The target was a YdhG-like domain-containing protein.

Target sequence: MAATGLRGPRRREAIVSATQFDTVKEYLDSFPDDVAEVLRQVQDRIRAAAPGADEVISYGIPTMRLEGRNLVHFAGWRHHVSIYPVPDDVSSLEPEIDRYLAGRGTLKLPLSEPMPLELIEKVAHLLVAQNTR

Starting nanobody, numbered sequentially along its chain: EVQLVESGGGLVQAGGSLRLFCAASGFTLSDYDMAWLRQAPGKRREWVALIFGDDGRGYADSVKDRFTISRDNAKNTVSLQMNSLKPEDTAIYFCARLRGNRPDLWGQGTQVTVSS

The predicted pose of the binder on its target:
């Protein structure tokens, strides 16, 4: 159980282990059970949109590759899940997507709220479409 | 004009530290995901570090725990703190702006040379 306040840290680098993951499964399994389940739901929705994608770890985070090209990354963080990149044109998903945008390139999805899985699947479909044009 | 300009490269002894800077002009850096890449002589250009719009960060295994990517939105810059440098880190380092997981804008690069 993570503490909610400051605990007088001694070494900043001691909080982060240099854990290397070889597979997306290993990455997901490294999270607490409730977060891992959310990440698996995100993974499943991206898979549904891109049913031929390879799943690899690239730069330490889960990456879906379609036809040998990186399609999308997703990652778990302390308080949110991220999806990179955001599609070039998200007008079809407005206004719902607007609250999750962090700059032009990132969806930031709070873990404190229900995960918007239908929106995530729509985002993945747009990424597939822009990468096969 | 839209551009990226890297600085801070130089010669440093193994075990030393160096900080690279990347200044963006003509666009707001925080609107984009940004990266540092490097190219050693005779090698392919490789990803070193990524910083996303949510301040999420990714590192190549070879630099993890030694390098730190940071963004200063007020100065419209990205930086790369490089600690515990090894001769294998010798390369030209490039700052890149990302679109769709691909660089769409590059700087000219800055040389980092690590002597043993």
């Amino acid at each position: 159980m993570a503490a909610t306040g400051l605990r007088g840290p001694r070494r900043r680098e001691a909080i982060v282990s240099a854990t290397q993951f070889d597979t997306v499964k290993e990455y997901l399994d490294s999270f607490p059970d409730d977060v891992a389940e959310v990440l698996r739901q995100v993974q499943d929705r991206i898979r549904a949109a891109a049913p031929g994608a390879d799943e690899v770890i690239s730069y330490g985070i889960p990456t879906m590759r379609l036809e040998g090209r990186n399609l999308v990354h997703f990652a778990g963080w302390r308080h949110h899940v991220s999806i990179y990149p955001v599609p070039d044109d998200v007008s079809s998903l407005e206004p719902e997507i607007d609250r999750y945008l962090a700059g032009r390139g990132t969806l930031k999805l709070p873990l404190s709220e229900p995960m918007p899985l239908e929106l995530i699947e729509k985002v993945a479909h747009l990424l597939v479409a822009q990468n096969t044009r | 004009e839209v551009q990226l300009v890297e600085s801070g490269g130089g010669l440093v002894q193994a075990g030393g530290s160096l900080r690279l800077f990347c200044a963006a002009s003509g666009f707001t850096l925080s609107d984009y995901d940004m990266a540092w890449l490097r190219q050693a002589p005779g090698k392919r250009r490789e990803w070193v570090a990524l910083i996303f719009g949510d301040d999420g960060r990714g590192y190549a295994d070879s630099v993890k725990d030694r390098f730190t990517i940071s963004r200063d939105n007020a100065k419209n810059t990205v930086s790369l703190q490089m600690n515990s440098l090894k001769p294998e880190d010798t390369a030209i380092y490039f700052c890149a702006r990302l679109r769709g997981n691909r660089p769409d804008l590059w700087g000219q690069g800055t040389q980092v040379t690590v002597s043993s």

All structures and binding outcomes described here were computed predictions, and none was measured.

## Mutant 1: positions 31 and 33

CDR1 was mutated from D to W at position 31 and D to N at position 33. Neither aspartate had assignable contacts, as the starting nanobody could not be placed reliably on the target. Predicted affinity rose sharply, making this the working design. W31 lay against target R104, with a hydrogen bond between their backbones, while N33 hydrogen-bonded to target T106 and the backbone of G105. Removing negative charge may have helped CDR1 settle on this loop, though neither mutation was tested alone.

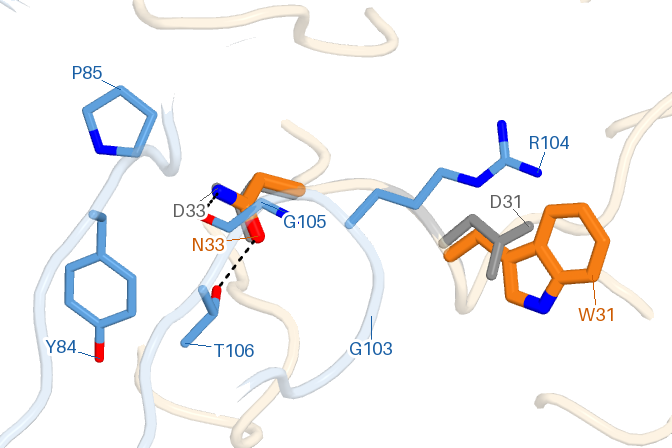
D to W at position 31 and D to N at position 33 near target R104, G105 and T106, with old side chains gray, new ones orange and target residues blue. These views use one predicted model apiece and draw its polar contacts as dashes; some don't hold up in repeat predictions, and the text doesn't count them.

## Mutant 2: positions 32 and 59

The mutations were Y to N at position 32 and Y to F at position 59. Binder Y32 had hydrogen-bonded to target R104, and binder Y59 had grazed target Y59 and G60. The mutant came out far behind in the prediction, with no dependable binding mode. Asparagine may have been too short to reach R104, although the hydroxyl lost at position 59 could also have mattered.

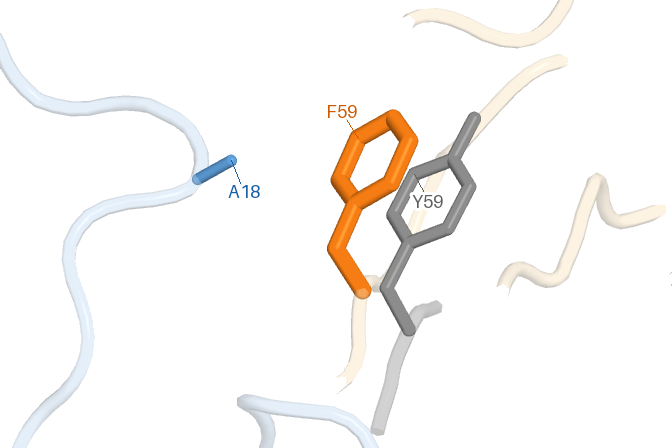
Y to F at binder position 59, with target A18.

## Mutant 3: positions 100 and 101

CDR3 received G to E at position 100 and N to V at position 101. G100 had lightly contacted target P85 and D88, while N101 had rested against target N70 and P85 and hydrogen-bonded to the backbone of N70 and L71. Predicted affinity fell steeply, and the binder's placement became uncertain. Valine cannot form side-chain hydrogen bonds, and glutamate may have been repelled by target D88.

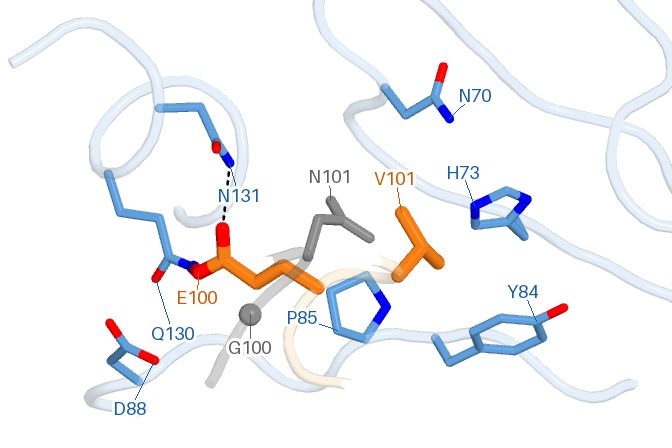
G to E at position 100 and N to V at position 101 near target N70, P85 and D88.

## Mutant 4: positions 32, 54 and 57

This mutant combined Y to P at position 32, D to Y at position 54 and R to H at position 57. Y32 had bonded to target R104, and R57 had brushed target W77. D54 had hydrogen-bonded to target H80, S82 and Y84 while lying against Y84, T106 and K108. The predicted effect was strongly negative, and no credible complex emerged. Tyrosine probably fitted the aspartate's polar site poorly, but proline could also have distorted CDR1.

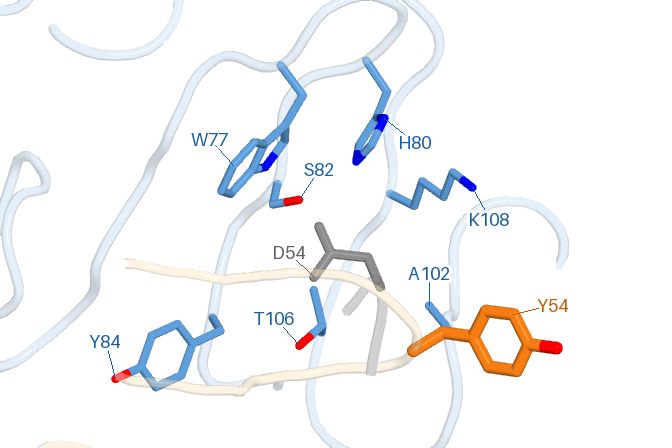
D to Y at position 54 among target H80, S82, Y84 and K108.

## Mutant 5: position 101

A single mutation, N to T at position 101, replaced the residue that bonded to the backbone of target N70 and L71. It was expected to reduce affinity greatly and left the binding geometry unresolved. This isolated the importance of N101, whose hydrogen bonds the shorter, branched threonine presumably could not reproduce.

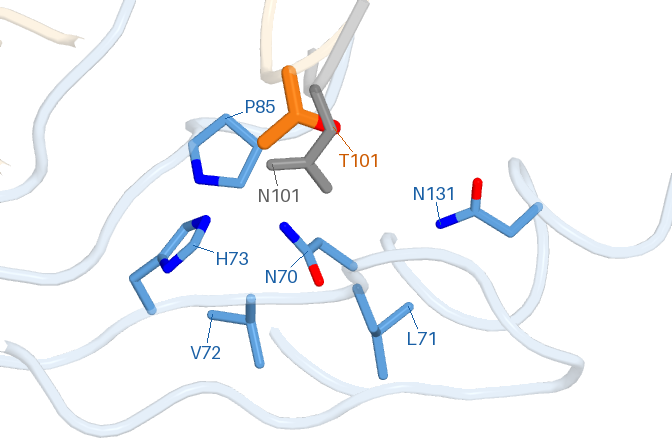
N to T at position 101 beside target N70, L71 and H73.

## Mutant 6: positions 52, 99 and 100

F to V at position 52 accompanied R to G at position 99 and G to R at position 100. F52 had rested on target Y84, R99 had skimmed target D88, and G100 had skimmed both P85 and D88. Predicted affinity fell. The binder shifted, with V52 meeting target W77 and Y84, R100 meeting target P85, and new contacts forming at target Y59, G60 and I61. CDR1 lost its hydrogen bonds to target R104 and G105, which probably outweighed these gains.

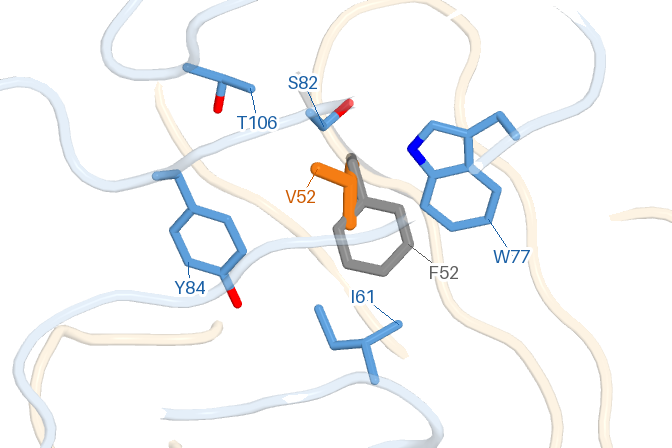
F to V at position 52 near target W77 and Y84, with the old binder overlaid on the new pose.

## Mutant 7: positions 31 and 52

The mutations were W to N at position 31, where tryptophan had contacted target R104, and F to L at position 52, where phenylalanine had contacted target Y84. The pair came out ahead in the prediction and entered the working design. N31 still lay against R104, and L52 reached target W77 as well as Y84. Binder N101 exchanged its hydrogen bond to target L71 for one to H73, and binder G53 lost its bond to target T106. Neither aromatic ring appeared necessary, and leucine may have fitted the target's aromatic patch better.

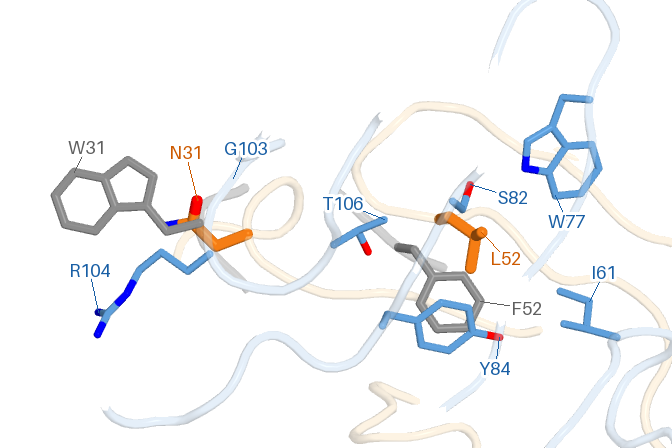
W to N at position 31 and F to L at position 52, with target W77, Y84 and R104.

## Mutant 8: positions 52, 53 and 103

This mutant carried L to M at position 52, G to D at position 53 and P to G at position 103. L52 had sat against target W77 and Y84, G53 had grazed target A102 and T106, and P103 had lacked a stable partner. Predicted affinity dropped sharply. M52 kept only the Y84 contact, whereas D53 gained hydrogen bonds to target G105 and T106. Poorer packing or a more flexible CDR3 might have been responsible, but the contacts did not explain so large a loss.

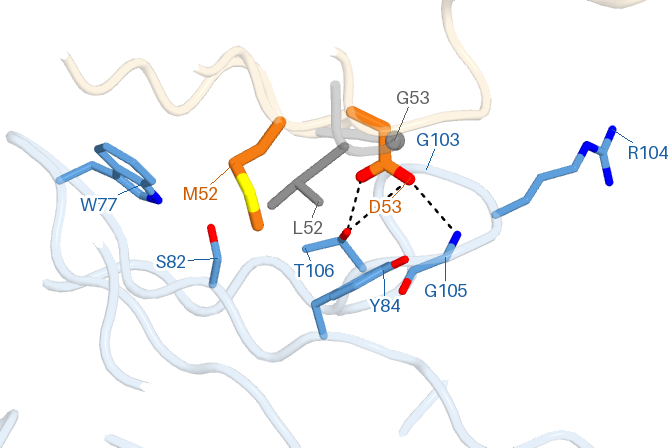
L to M at position 52 and G to D at position 53 near target W77, Y84 and T106.

## Mutant 9: position 102

R to G at position 102 removed a side chain that had only marginal contact with target R69. The predicted effect was negative. G102 made no lasting contact, and neighboring N101 lost its hydrogen bond to target H73. The arginine may therefore have helped shape CDR3, despite lying near another positive charge.

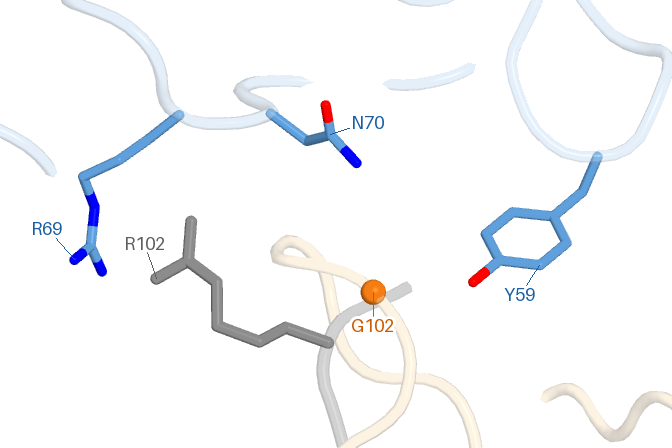
R to G at position 102 beside target R69 and N70.

## Mutant 10: position 53

G to T at position 53 added a side chain where glycine had scarcely reached target A102 and T106. Predicted affinity rose, and the mutation was carried forward. T53 nestled against A102 and hydrogen-bonded to both residues' backbones and the T106 side chain. Elsewhere, binder W47 bonded to target Y59 and binder L50 met target Y84. A small polar group apparently suited the exposed backbone of this loop.

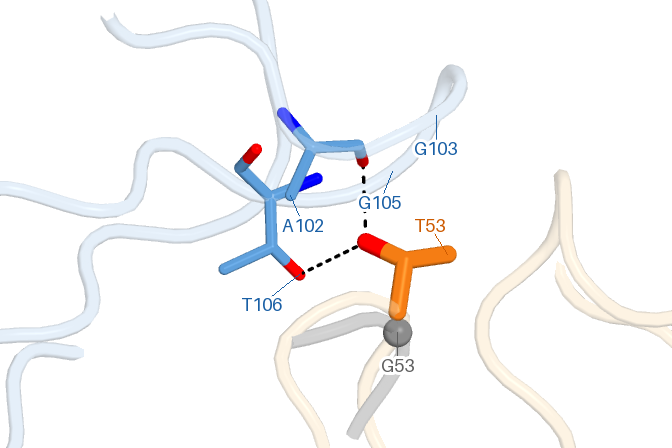
G to T at position 53 beside target A102 and T106.

## Mutant 11: positions 59 and 101

Y to L at position 59 was paired with N to R at position 101. Binder Y59 had shared a backbone hydrogen bond with target Y59, and N101 had bonded to the backbone of target N70. The prediction put this mutant far behind. L59 retained only faint contacts, although R101 kept the N70 bond and added one to target N131. The lost backbone bond, the separation of binder L50 from target Y84, or arginine's bulk may have outweighed the new contacts.

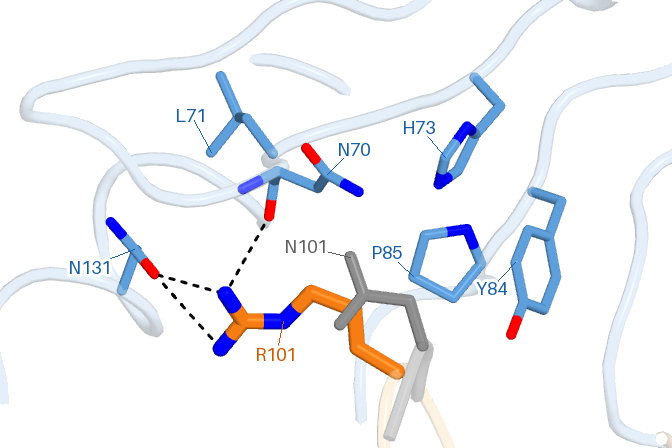
N to R at position 101 among target N70, P85 and N131.

## Mutant 12: positions 53, 57 and 104

The mutations were T to D at position 53, R to K at position 57 and D to G at position 104. T53 had bonded to target A102 and T106, R57 had brushed target I61 and W77, and binder D104 had made no consistent contact. The combination was expected to enhance affinity and became the working design. D53 lay along target A102 and G103 and hydrogen-bonded to T106 and the backbone of R104 and G105, while binder Y32 lost its bond to R104. K57 and G104 gained no contacts. A carboxylate plausibly suited the loop's backbone amides, but its contribution was not isolated.

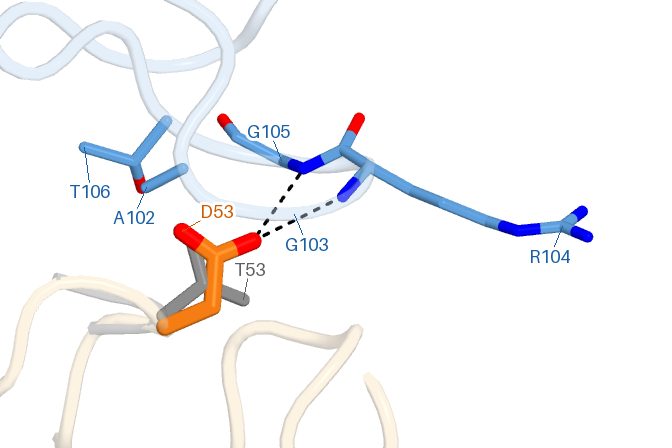
T to D at position 53 beside target residues A102 through T106.

## Mutant 13: positions 31, 100 and 101

N to T at position 31 was combined with G to P at position 100 and N to Q at position 101. N31 had shared a backbone bond with target R104, G100 had grazed target P85, and N101 had bonded to target N70 and H73. Predicted affinity fell greatly, and the binder could no longer be positioned reliably. Glutamine may have placed its amide too far out, or proline may have constrained CDR3 unfavorably.

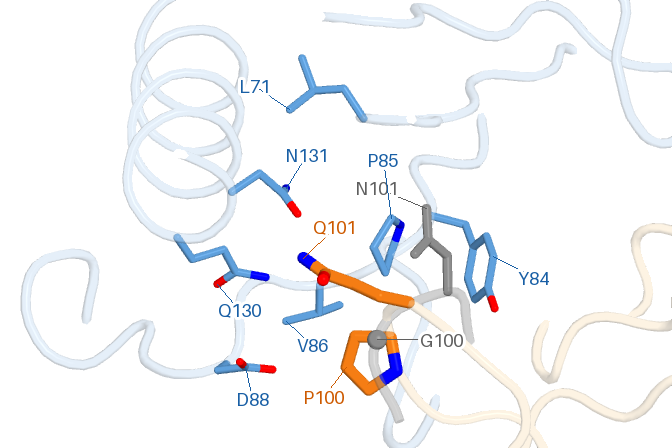
G to P at position 100 and N to Q at position 101 near target Y84 and P85.

## Mutant 14: positions 31, 57 and 59

This mutant carried N to D at position 31, K to R at position 57 and Y to T at position 59. Binder N31 and Y59 had formed backbone bonds with target R104 and Y59, respectively, and K57 had skimmed target I61 and W77. It came out behind in the prediction. All those contacts persisted, binder K64 met target T19, and binder R102 no longer sat close to target R69, so the contacts offered no clear explanation.

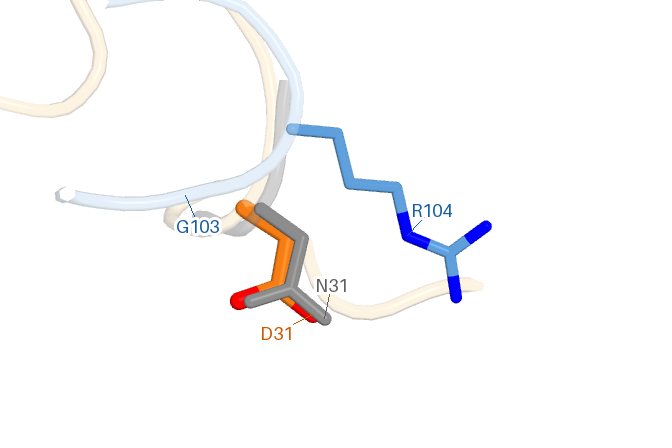
N to D at position 31 beside target G103 and R104.

## Mutant 15: positions 52, 53 and 58

CDR2 received L to Y at position 52, D to F at position 53 and G to V at position 58. L52 had rested on target Y84 and T106, D53 had engaged the target loop from A102 to T106, and G58 had lightly touched target Y59 and I61. The predicted effect was severely negative, with no trustworthy arrangement of the complex. The larger side chains probably crowded the interface.

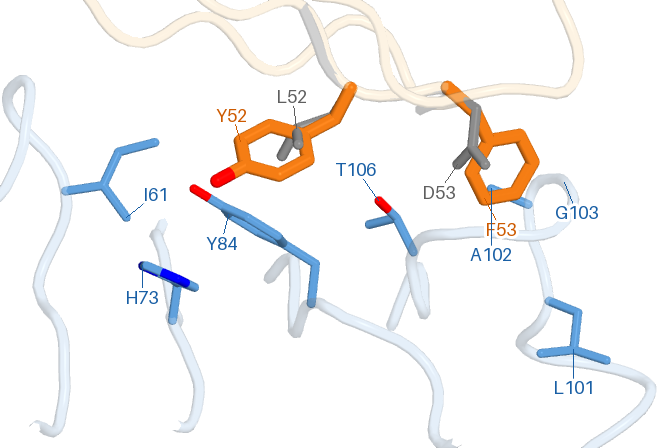
L to Y at position 52 and D to F at position 53, overlaid on the earlier pose near target Y84, A102 and T106.

## Mutant 16: positions 57 and 101

K to R at position 57 accompanied N to K at position 101. K57 had brushed target I61 and W77, while N101 had bonded to target N70 and H73 and lain against Y84 and P85. Predicted affinity fell steeply, and the binding mode became uncertain. Because earlier working designs had tolerated R57, the likelier cause was K101, which lacked asparagine's compact, neutral amide.

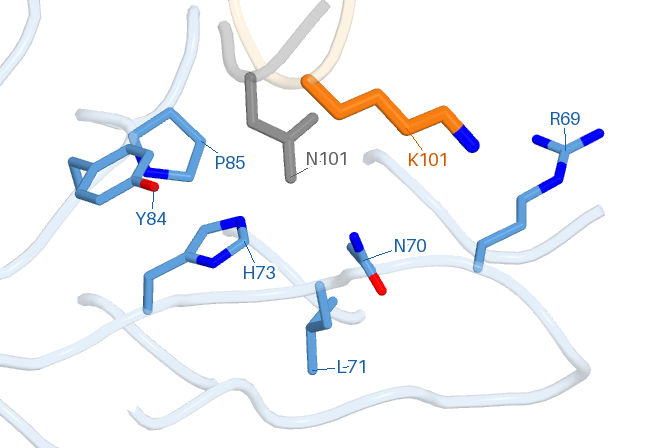
N to K at position 101, overlaid on the earlier pose near target N70, H73 and Y84.

## Mutant 17: positions 31 and 53

The mutations were N to D at position 31 and D to G at position 53. N31 had bonded through its backbone to target R104, and D53 had bonded to target R104, G105 and T106. Predicted affinity was essentially unchanged, and the working design was retained. D31 kept the backbone bond, G53 only grazed the loop, and binder Y32 regained its bond to R104. Either the D53 bonds contributed little overall, or the changes in CDR1 compensated for their loss.

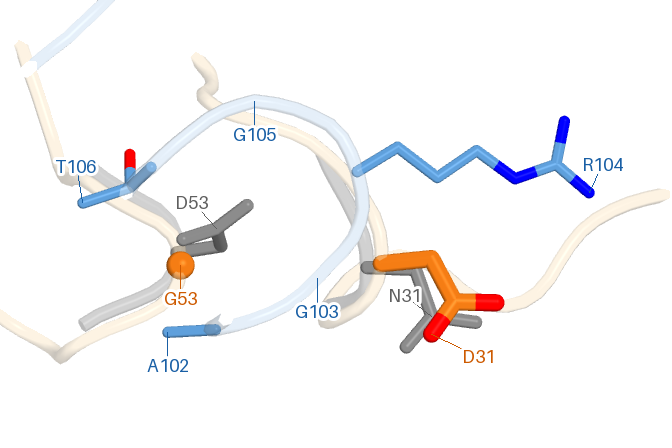
N to D at position 31 and D to G at position 53 beside target residues A102 through T106.

## What the predictions favored

Mutant 12 was the best design overall, with a confidently modelled interface and a predicted affinity far above that of the start. It differed from the starting nanobody by carrying N31, N33, L52, D53, K57 and G104.

Final sequence: EVQLVESGGGLVQAGGSLRLFCAASGFTLSNYNMAWLRQAPGKRREWVALILDDDGKGYADSVKDRFTISRDNAKNTVSLQMNSLKPEDTAIYFCARLRGNRPGLWGQGTQVTVSS

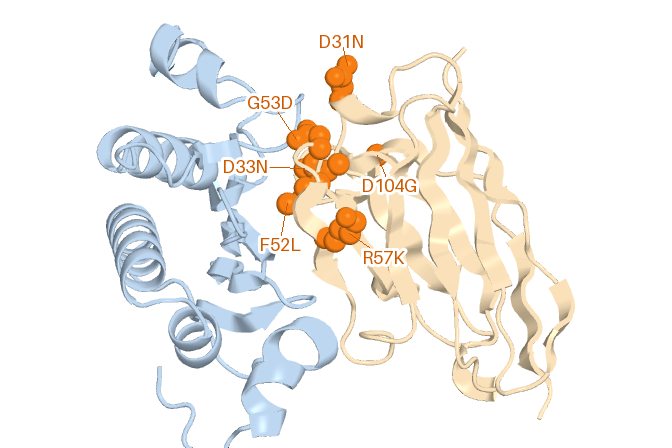
The final complex, with the target pale blue, the binder pale orange and side chains that differ from the start as orange spheres.

The clearest predicted preference was for asparagine at binder position 101, where it bonded to target H73 and the N70 backbone. Every mutant replacing it fell far behind, although only threonine was tested alone. Beside it, R102 was favored over glycine despite little direct contact.

Against the target loop from A102 to T106, the predictions favored hydrogen-bonding partners, notably binder N33 and a small residue at position 53. Threonine there improved on glycine, while the advantage of aspartate was less certain. Binder position 31 bonded through its backbone and accepted several side chains, with Y32 alongside it against target R104. Target Y84 was best served by the moderately sized hydrophobic side chains of binder L50 and L52, and the polar site at target H80, S82 and K108 by binder D54. Binder Y59 and framework residues W47, A60, D61, K64 and D65 extended the interface over target Y59 and A18 through Q20.

The predictions thus argued against replacing N101 or reducing R102 to glycine. On the weaker evidence of combined mutations, they also argued against losing the binder's Y32 or Y59 and against placing bulky aromatic side chains at positions 53 and 54.